# Side-chain swaps in a minibinder for the ribonuclease P protein component

The target is the ribonuclease P protein component.

Target sequence: MRHLWVQGRRLRKRADFQILLSEGKSWANRLLVLRARPNGMSTSRVGFSISKRVGNSVIRNRVKRRLREVVRQADLQNGWDLVFVARGPAAQADFQQAQGAAYELLRRARVLCDDRKESE

Starting binder sequence: MKDYKDEVKLPKELVNIVKKVEEKVIKEKLYDNEKVIIDMLKEELKDMSEENKKLFWLFGLPELEALIEAYKEE

Modelled complex:
Amino acid sequence: MRHLWVQGRRLRKRADFQILLSEGKSWANRLLVLRARPNGMSTSRVGFSISKRVGNSVIRNRVKRRLREVVRQADLQNGWDLVFVARGPAAQADFQQAQGAAYELLRRARVLCDDRKESE
Amino acid sequence: MKDYKDEVKLPKELVNIVKKVEEKVIKEKLYDNEKVIIDMLKEELKDMSEENKKLFWLFGLPELEALIEAYKEE
């Protein structure tokens, strides 16, 4: 099952975040910030950070887990390093709202697979 | 609250502020003191255009927070 979920890799190393800061492009909406760059690899890696404006550690962990699940379900192209940052209003977002916000950014960054190609 | 229409590449000047403050926060072990971090950023940004200040708070601060979190996870 090639398309199921490609984005199991975690972006965790500070050095990789530093490269993304220097070379990546960003998109934002009310809930989230997405930063992305091509990584030259055969896989994509996804990192998550939760703004302190979101709340205490319990709330931040819940938001992070929700956002990770949203992205896990996304059909991402390979070869991208991505970081999602949850902004303060994400504390009030349910799963569907978080999904809509994340997908909007992923589409604007053009890192989603073409569903039309795969459905044929 | 308006969505940004186009992609943003953070100006090098702002990237350098993120890196400078990241290094100081780590060296001085200030990563749990949000007020001190914000005050440092305000000082670094004080002479920037209003447009660059707004851009930093939207895009630069989240990047700094992500870098600090990654450091603590290492």

All structures and binding outcomes described here were computed, and none was measured.

## Design 1: Ile26 to Tyr

Binder Ile26, in helix 1, packed against target Arg14 and was changed to Tyr. Predicted binding was much weaker than for the starting binder, which remained the baseline.

Tyr26 still lay against Arg14, but the binder shifted on the target. Among other changes, binder Ala70 lost contact with Arg14, and binder Glu34 moved its salt bridge from target Arg53 to Lys52. The larger ring probably could not fit without displacing the binder.

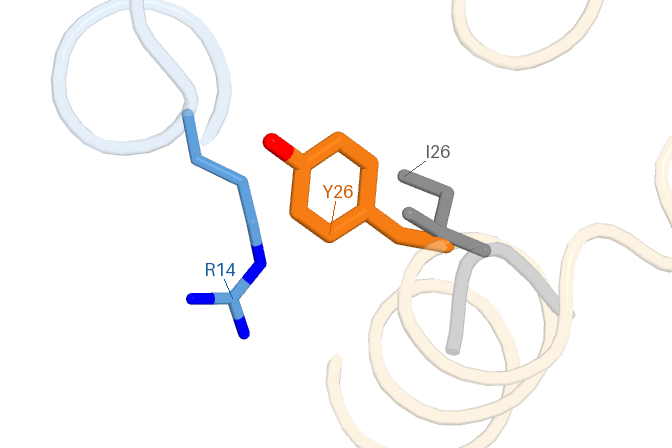
Ile26 to Tyr beside target Arg14, with the old binder laid onto the new pose, the old side chain in gray, the new one in orange and the target residue in blue. In every panel, a dashed line is a polar contact in that particular model; the discussion ignores those that don't recur across predictions.

## Design 2: Val18 to Trp and Pro62 to Trp

Binder Val18 in helix 1 touched target Leu21, and binder Pro62 in helix 3 rested on Val85 in a target strand. Both became Trp. The pair underperformed the baseline in silico by a wide margin and was dropped.

The complex could not be modelled with confidence, so no new contacts could be assigned. Tryptophan may have been too bulky for one or both of these sites.

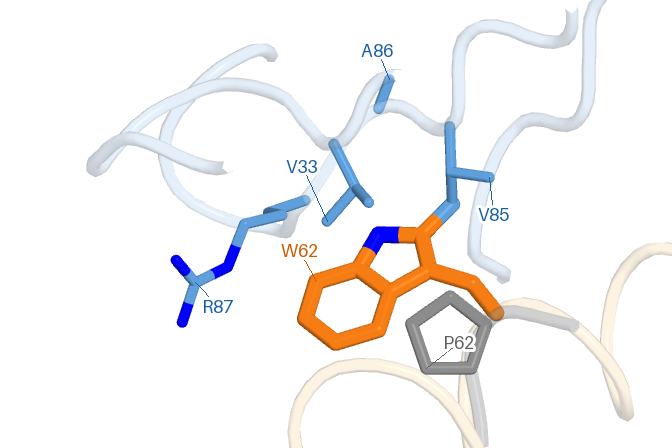
Pro62 to Trp, shown with target Val33, Val85, Ala86 and Arg87.

## Design 3: Glu7 to Phe and Val15 to Ile

Binder Glu7, in the N-terminal loop, lay against target Lys25 and Trp27 and formed a salt bridge with the lysine. It became Phe, while Val15, which touched target Leu21 from helix 1, became Ile. Predicted binding was about the same, and the baseline stood.

Phe7 kept the packing without the salt bridge, and Ile15 still met Leu21. The charge pair seemed dispensable, although the swaps could have offset each other.

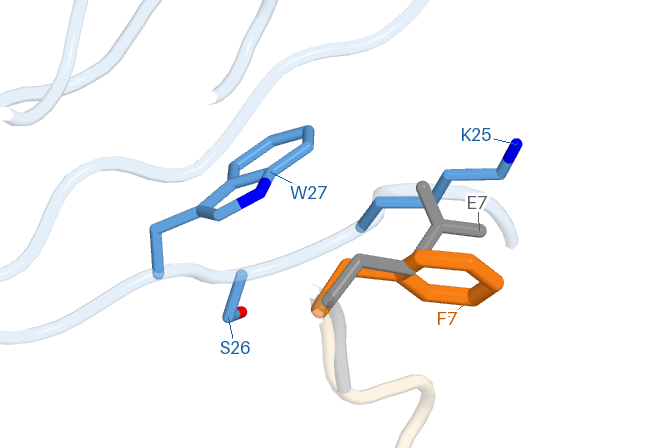
Glu7 to Phe, shown with target Lys25, Ser26 and Trp27.

## Design 4: Lys19 to Ser and Phe59 to Met

Binder Lys19 in helix 1 packed against target Leu21 and hydrogen-bonded to Ser22. Binder Phe59 in helix 3 covered target Ser26, Trp27, Ala28 and Val33. Changing Lys19 to Ser and Phe59 to Met was expected to reduce affinity sharply, so neither swap was kept.

Ser19 made no lasting contact, and Met59 reached only Ser26. Binder Glu65 also lost its salt bridge to target Arg53. A flexible methionine probably covered the strands less well than a flat ring, but either swap could have contributed to the decline.

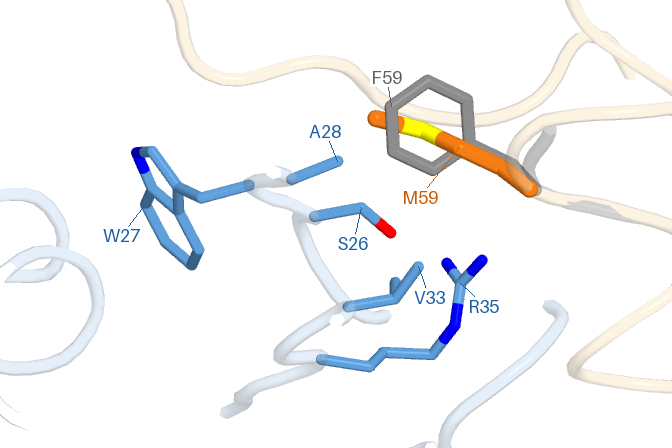
Phe59 to Met, shown with target Ser26, Trp27, Ala28, Val33 and Arg35.

## Design 5: Asp3 to Glu

Binder Asp3, in the N-terminal loop, touched target Asn29 and sat near the like charge of target Glu104. With Glu in its place, the design performed on a par with the baseline in silico and was set aside.

Glu3 held no consistent contact with the target, which suggested that the original contact was worth little.

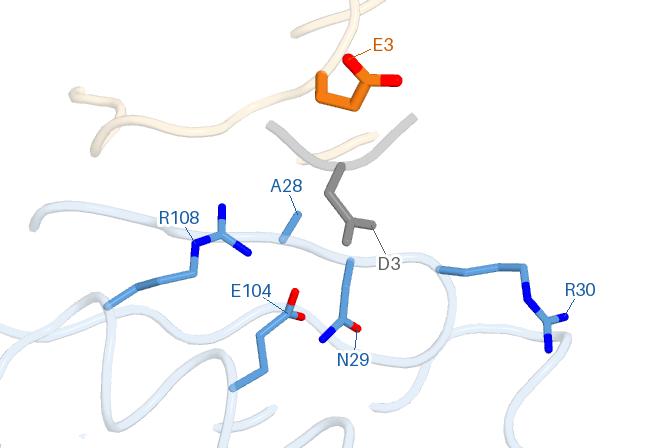
Asp3 to Glu, shown with target Ala28, Asn29, Arg30, Glu104 and Arg108.

## Design 6: Lys19 to Ile

Binder Lys19, the partner of target Leu21 and Ser22, was next changed to Ile. The modelled interaction got weaker, and lysine stayed.

Ile19 only grazed target Gln18 and Leu21 and could not form the hydrogen bond. Although hydrophobic, its shorter, beta-branched side chain apparently could not lie across Leu21 as the lysine's carbon chain had.

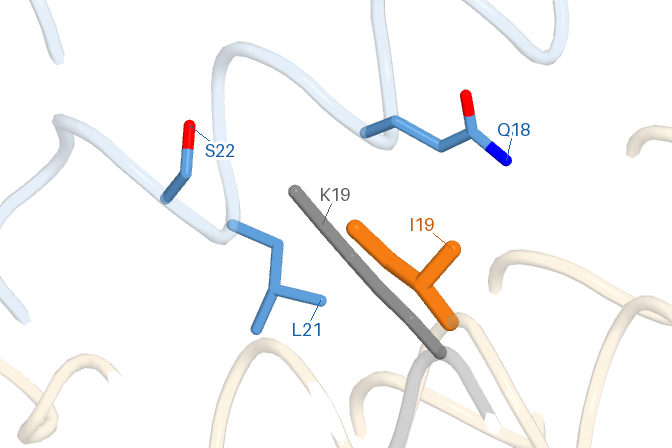
Lys19 to Ile, shown with target Gln18, Leu21 and Ser22.

## Design 7: Glu63 to Met

Binder Glu63 in helix 3 packed against target Leu21 and Arg35 and made a salt bridge with that arginine. It was changed to Met. This design far outperformed the baseline in silico and became the new baseline.

Met63 gave up the salt bridge, kept the packing on Leu21 and Arg35, and extended to target Val83. The site is largely nonpolar, so the cost of stripping water from a carboxylate there probably outweighed the charge pair. Methionine could fill the space without that cost. Elsewhere, binder Asp3 lost contact with target Asn29.

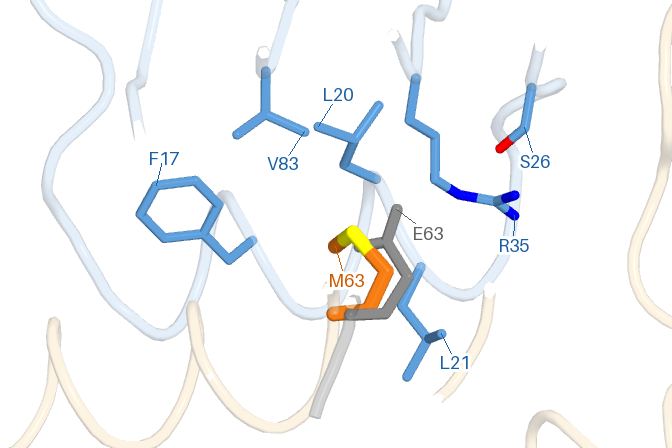
Glu63 to Met, shown with target Phe17, Leu20, Leu21, Ser26, Arg35 and Val83.

## Design 8: Lys19 to Leu and Leu58 to Ile

On the Met63 baseline, binder Lys19 still contacted target Leu21 and Ser22, and Leu58 in helix 3 rested on target Ala28. Lys19 became Leu and Leu58 became Ile. Little change in affinity was expected, and neither was adopted.

Leu19 packed against target Gln18 and Leu21, while Ile58 only brushed Ala28, Val33 and Arg87. Binder Asp3 and Tyr4 gained hydrogen bonds to the target backbone. Leucine's packing may have stood in for lysine's, though these other changes clouded the comparison.

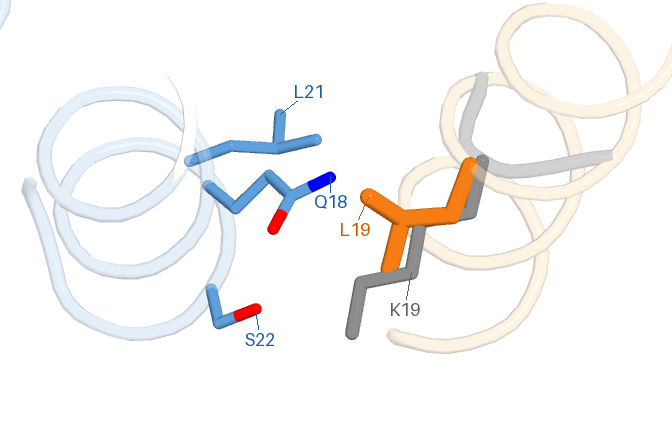
Lys19 to Leu, shown with target Gln18, Leu21 and Ser22.

## Design 9: Lys19 to Ala

Binder Lys19, lying on target Leu21 and bonded to Ser22, was trimmed to Ala. The swap was predicted to diminish binding and was discarded.

Ala19 had no stable contact with the target. Since alanine favors helices, the missing contacts were a likelier cause than damage to helix 1.

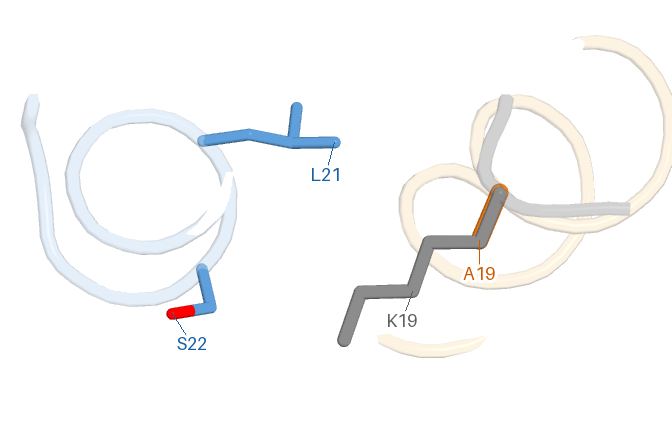
Lys19 to Ala, shown with target Leu21 and Ser22.

## Design 10: Asp3 to Tyr

Binder Asp3, which had no persistent target contact in this baseline, was changed to Tyr. The modelled interaction was about as strong as before, so the baseline was retained.

Tyr3 packed against target Asn29 and Arg30. Contacts made so close to the end of the chain may have been too loosely held to matter.

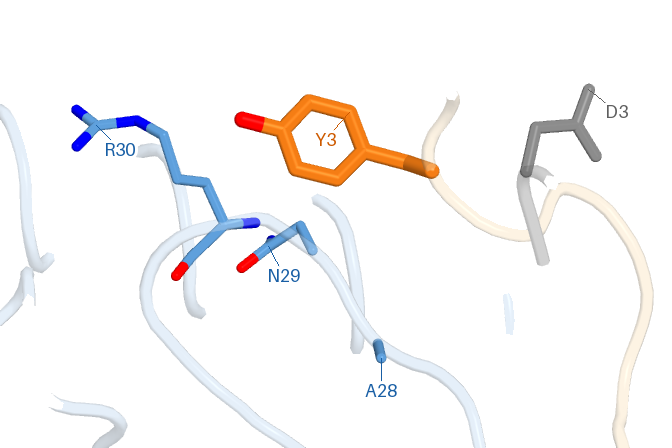
Asp3 to Tyr, shown with target Ala28, Asn29 and Arg30.

## Design 11: Lys19 to Arg

Arg replaced binder Lys19 at its site against target Leu21 and Ser22. Predicted binding held roughly level, and the swap was not carried forward.

Arg19 packed against target Gln18 and Leu21 without the hydrogen bond to Ser22. Together with the Leu, Ile and Ala results, this suggested that reaching Leu21 mattered more than charge or that bond.

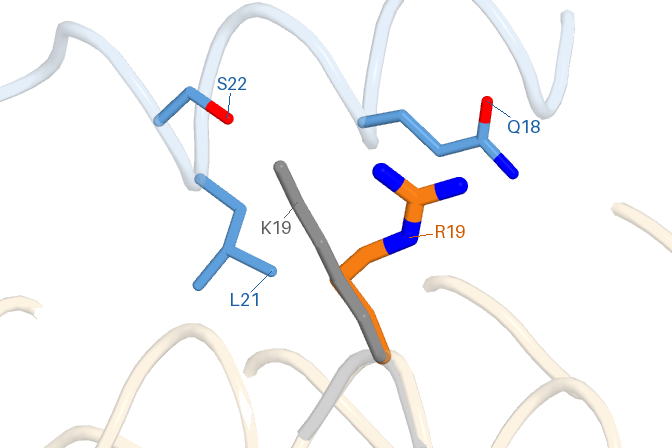
Lys19 to Arg, shown with target Gln18, Leu21 and Ser22.

## Design 12: Asp6 to Gly and Lys19 to Arg

Binder Asp6, a loop residue that only skimmed target Ser26 and Trp27, became Gly. Lys19, on target Leu21 and Ser22, again became Arg. The pair roughly matched the baseline in silico and did not replace it.

Gly6 made only faint contact with target Ser26, Trp27 and Arg108, and Arg19 kept the packing on Leu21. Since Arg19 alone had been neutral, the Asp6 side chain appeared to add little.

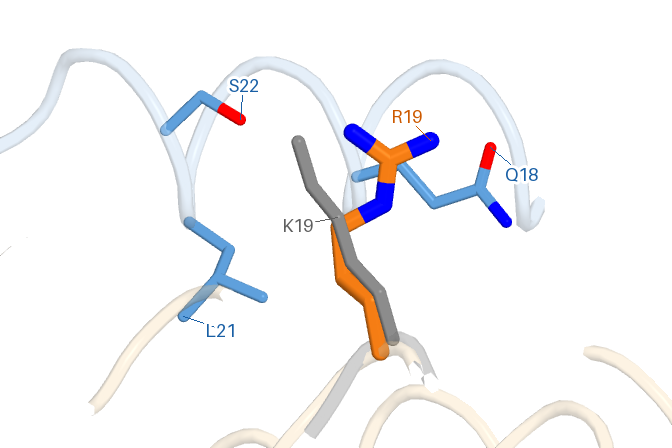
Lys19 to Arg, shown with target Gln18, Leu21 and Ser22.

## Design 13: Lys29 to Gly

Binder Lys29 sat in the loop after helix 1 with no regular target contact and was changed to Gly. Expected affinity hardly moved, leaving the baseline in place.

Gly29 also stayed clear of the target, and the loop seemed to tolerate the added flexibility.

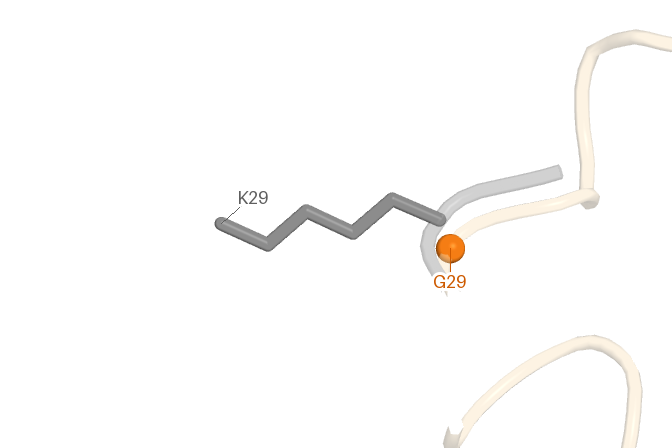
Lys29 to Gly, with no target residue close enough to be drawn.

## Design 14: Lys9 to Gln and Glu65 to Asp

Binder Lys9, in the N-terminal loop, touched target Lys25, and binder Glu65 in helix 3 formed a salt bridge with target Arg53. Lys9 became Gln and Glu65 became Asp. Predicted binding was essentially unchanged, and both swaps were left behind.

Gln9 only grazed Lys25. Asp65 lost the bridge and lay in light contact with target Ser49 and Ser51. Neither original contact looked critical, though removing a positive charge beside Lys25 could have masked a loss.

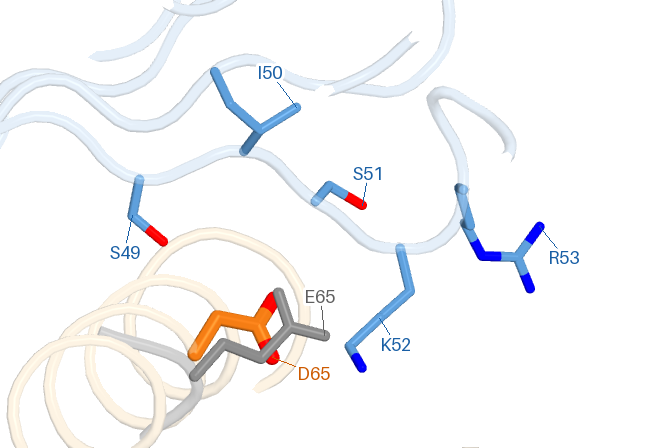
Glu65 to Asp, shown with target Ser49, Ile50, Ser51, Lys52 and Arg53.

## Design 15: Asp6 to Glu

Binder Asp6, in marginal contact with target Ser26 and Trp27, was lengthened to Glu. The design neither outperformed nor underperformed in silico to any clear degree, and Asp stayed.

Glu6 made the same faint contacts, while binder Met63 also touched target Leu20. As with Gly, the side chain at position 6 seemed to matter little.

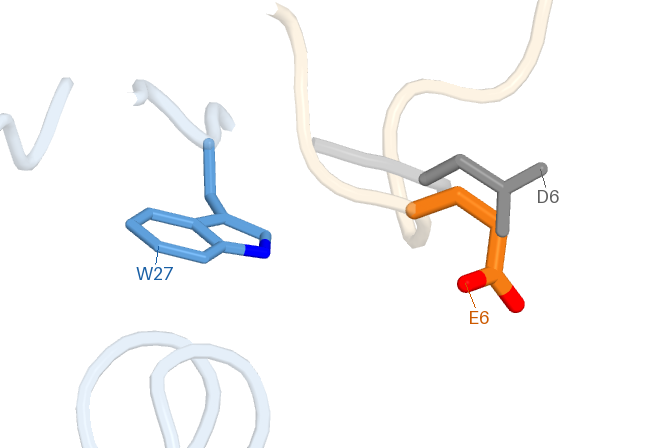
Asp6 to Glu, shown with target Trp27.

## Design 16: Glu65 to Asp

Binder Glu65, paired with target Arg53, was shortened to Asp, this time alone. The modelled interaction kept about the same strength, and the baseline was unchanged.

Here Asp65 preserved the salt bridge. Having fared similarly with and without that bridge, aspartate appeared to be tolerated regardless of it.

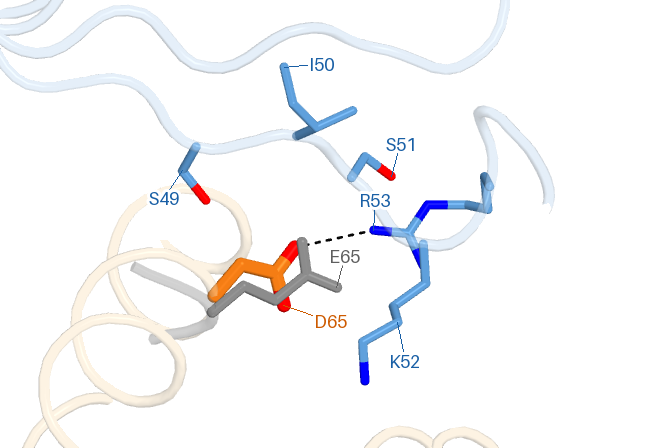
Glu65 to Asp, shown with target Ser49, Ile50, Ser51, Lys52 and Arg53.

## Design 17: Leu58 to Gln and Ala66 to Ser

In helix 3, binder Leu58 rested on target Ala28, and Ala66 only lightly touched target Phe17 and Ser49. Leu58 became Gln and Ala66 became Ser. The combination was expected to reduce affinity and was not kept.

Ser66 packed against Phe17 and hydrogen-bonded to Ser49, but Gln58 left Ala28 and merely brushed target Val33 and Arg87. Binder Phe59 lost target Ser26 and Trp27, and binder Glu34 lost its bridge to target Arg53. Polar groups may have suited these largely nonpolar sites poorly, though neither swap was tested alone.

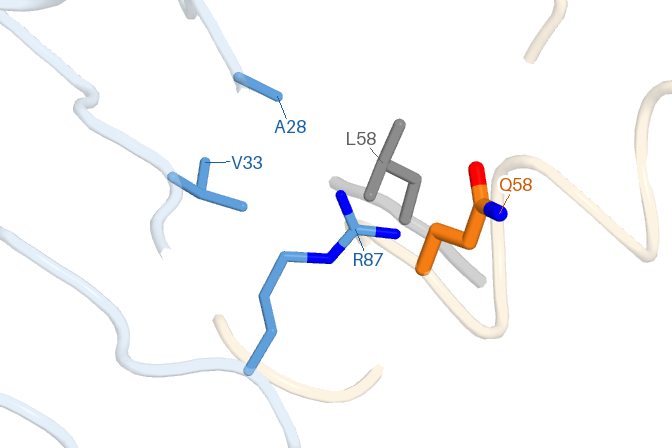
Leu58 to Gln, shown with target Ala28, Val33 and Arg87.

## Design 18: Asp3 to Tyr and Ala66 to Val

Binder Asp3, without a lasting target contact, became Tyr, and Ala66, just within reach of target Phe17 and Ser49, became Val. The pair was predicted to boost binding, and both swaps entered the baseline.

Val66 packed against target Phe17 and Val83, whereas Tyr3 only skimmed Ala28 and Arg108. Tyr3 alone had been neutral in design 10, which pointed to Val66 as the likely source of the gain. Its extra methyl groups probably filled nonpolar space that alanine had left open.

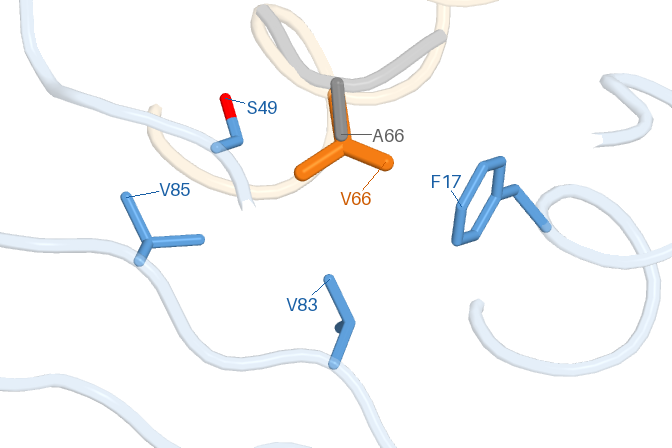
Ala66 to Val, shown with target Phe17, Ser49, Val83 and Val85.

## The final binder

Design 18 was the best overall, carrying Asp3 to Tyr, Glu63 to Met and Ala66 to Val. Its interface was modelled with confidence, and its predicted binding was much stronger than that of the starting binder.

Final binder sequence: MKYYKDEVKLPKELVNIVKKVEEKVIKEKLYDNEKVIIDMLKEELKDMSEENKKLFWLFGLPMLEVLIEAYKEE

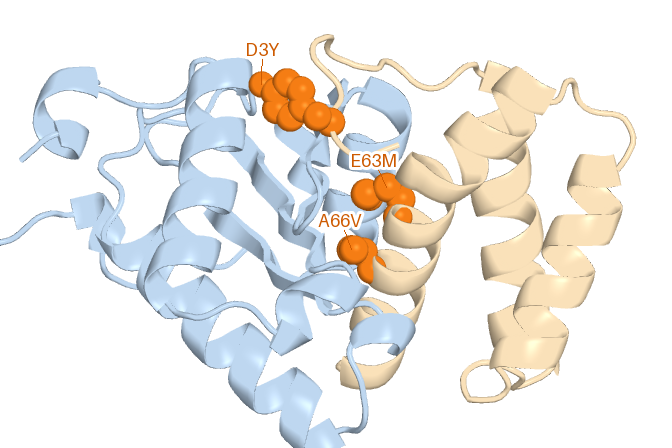
The whole final complex, with the target in pale blue, the binder in pale orange and the side chains that differ from the start as orange spheres.

## What the target wants from a binder

The predictions favored well-fitted nonpolar side chains on binder helix 3, facing target Phe17, Leu21 and Val83. Met63 gave the largest predicted gain despite removing a salt bridge, and Val66 probably added to it. Leu58, Phe59 and Pro62 continued this surface across target Ala28, Val33 and Val85, and were best left in place, although they were only varied in paired swaps.

On helix 1, the predictions favored a residue at binder position 19 that could pack against target Leu21: Lys, Arg or possibly Leu, rather than Ala or Ile. They also favored Ile over Tyr at position 26, beside target Arg14.

Binder Glu22, Glu34, Glu65 and Glu69 paired with target Arg14, Arg53 and Lys64, but of these only Glu65 was varied, and it tolerated Asp. Binder loop positions 3, 6 and 29 had little effect on predicted binding. The changes to avoid were a bulky ring at binder position 26, shortening position 19, restoring the acid at 63 and, on the weaker evidence of paired swaps, Trp at 18 and 62, losing the ring at 59, or polar residues at 58 and 66.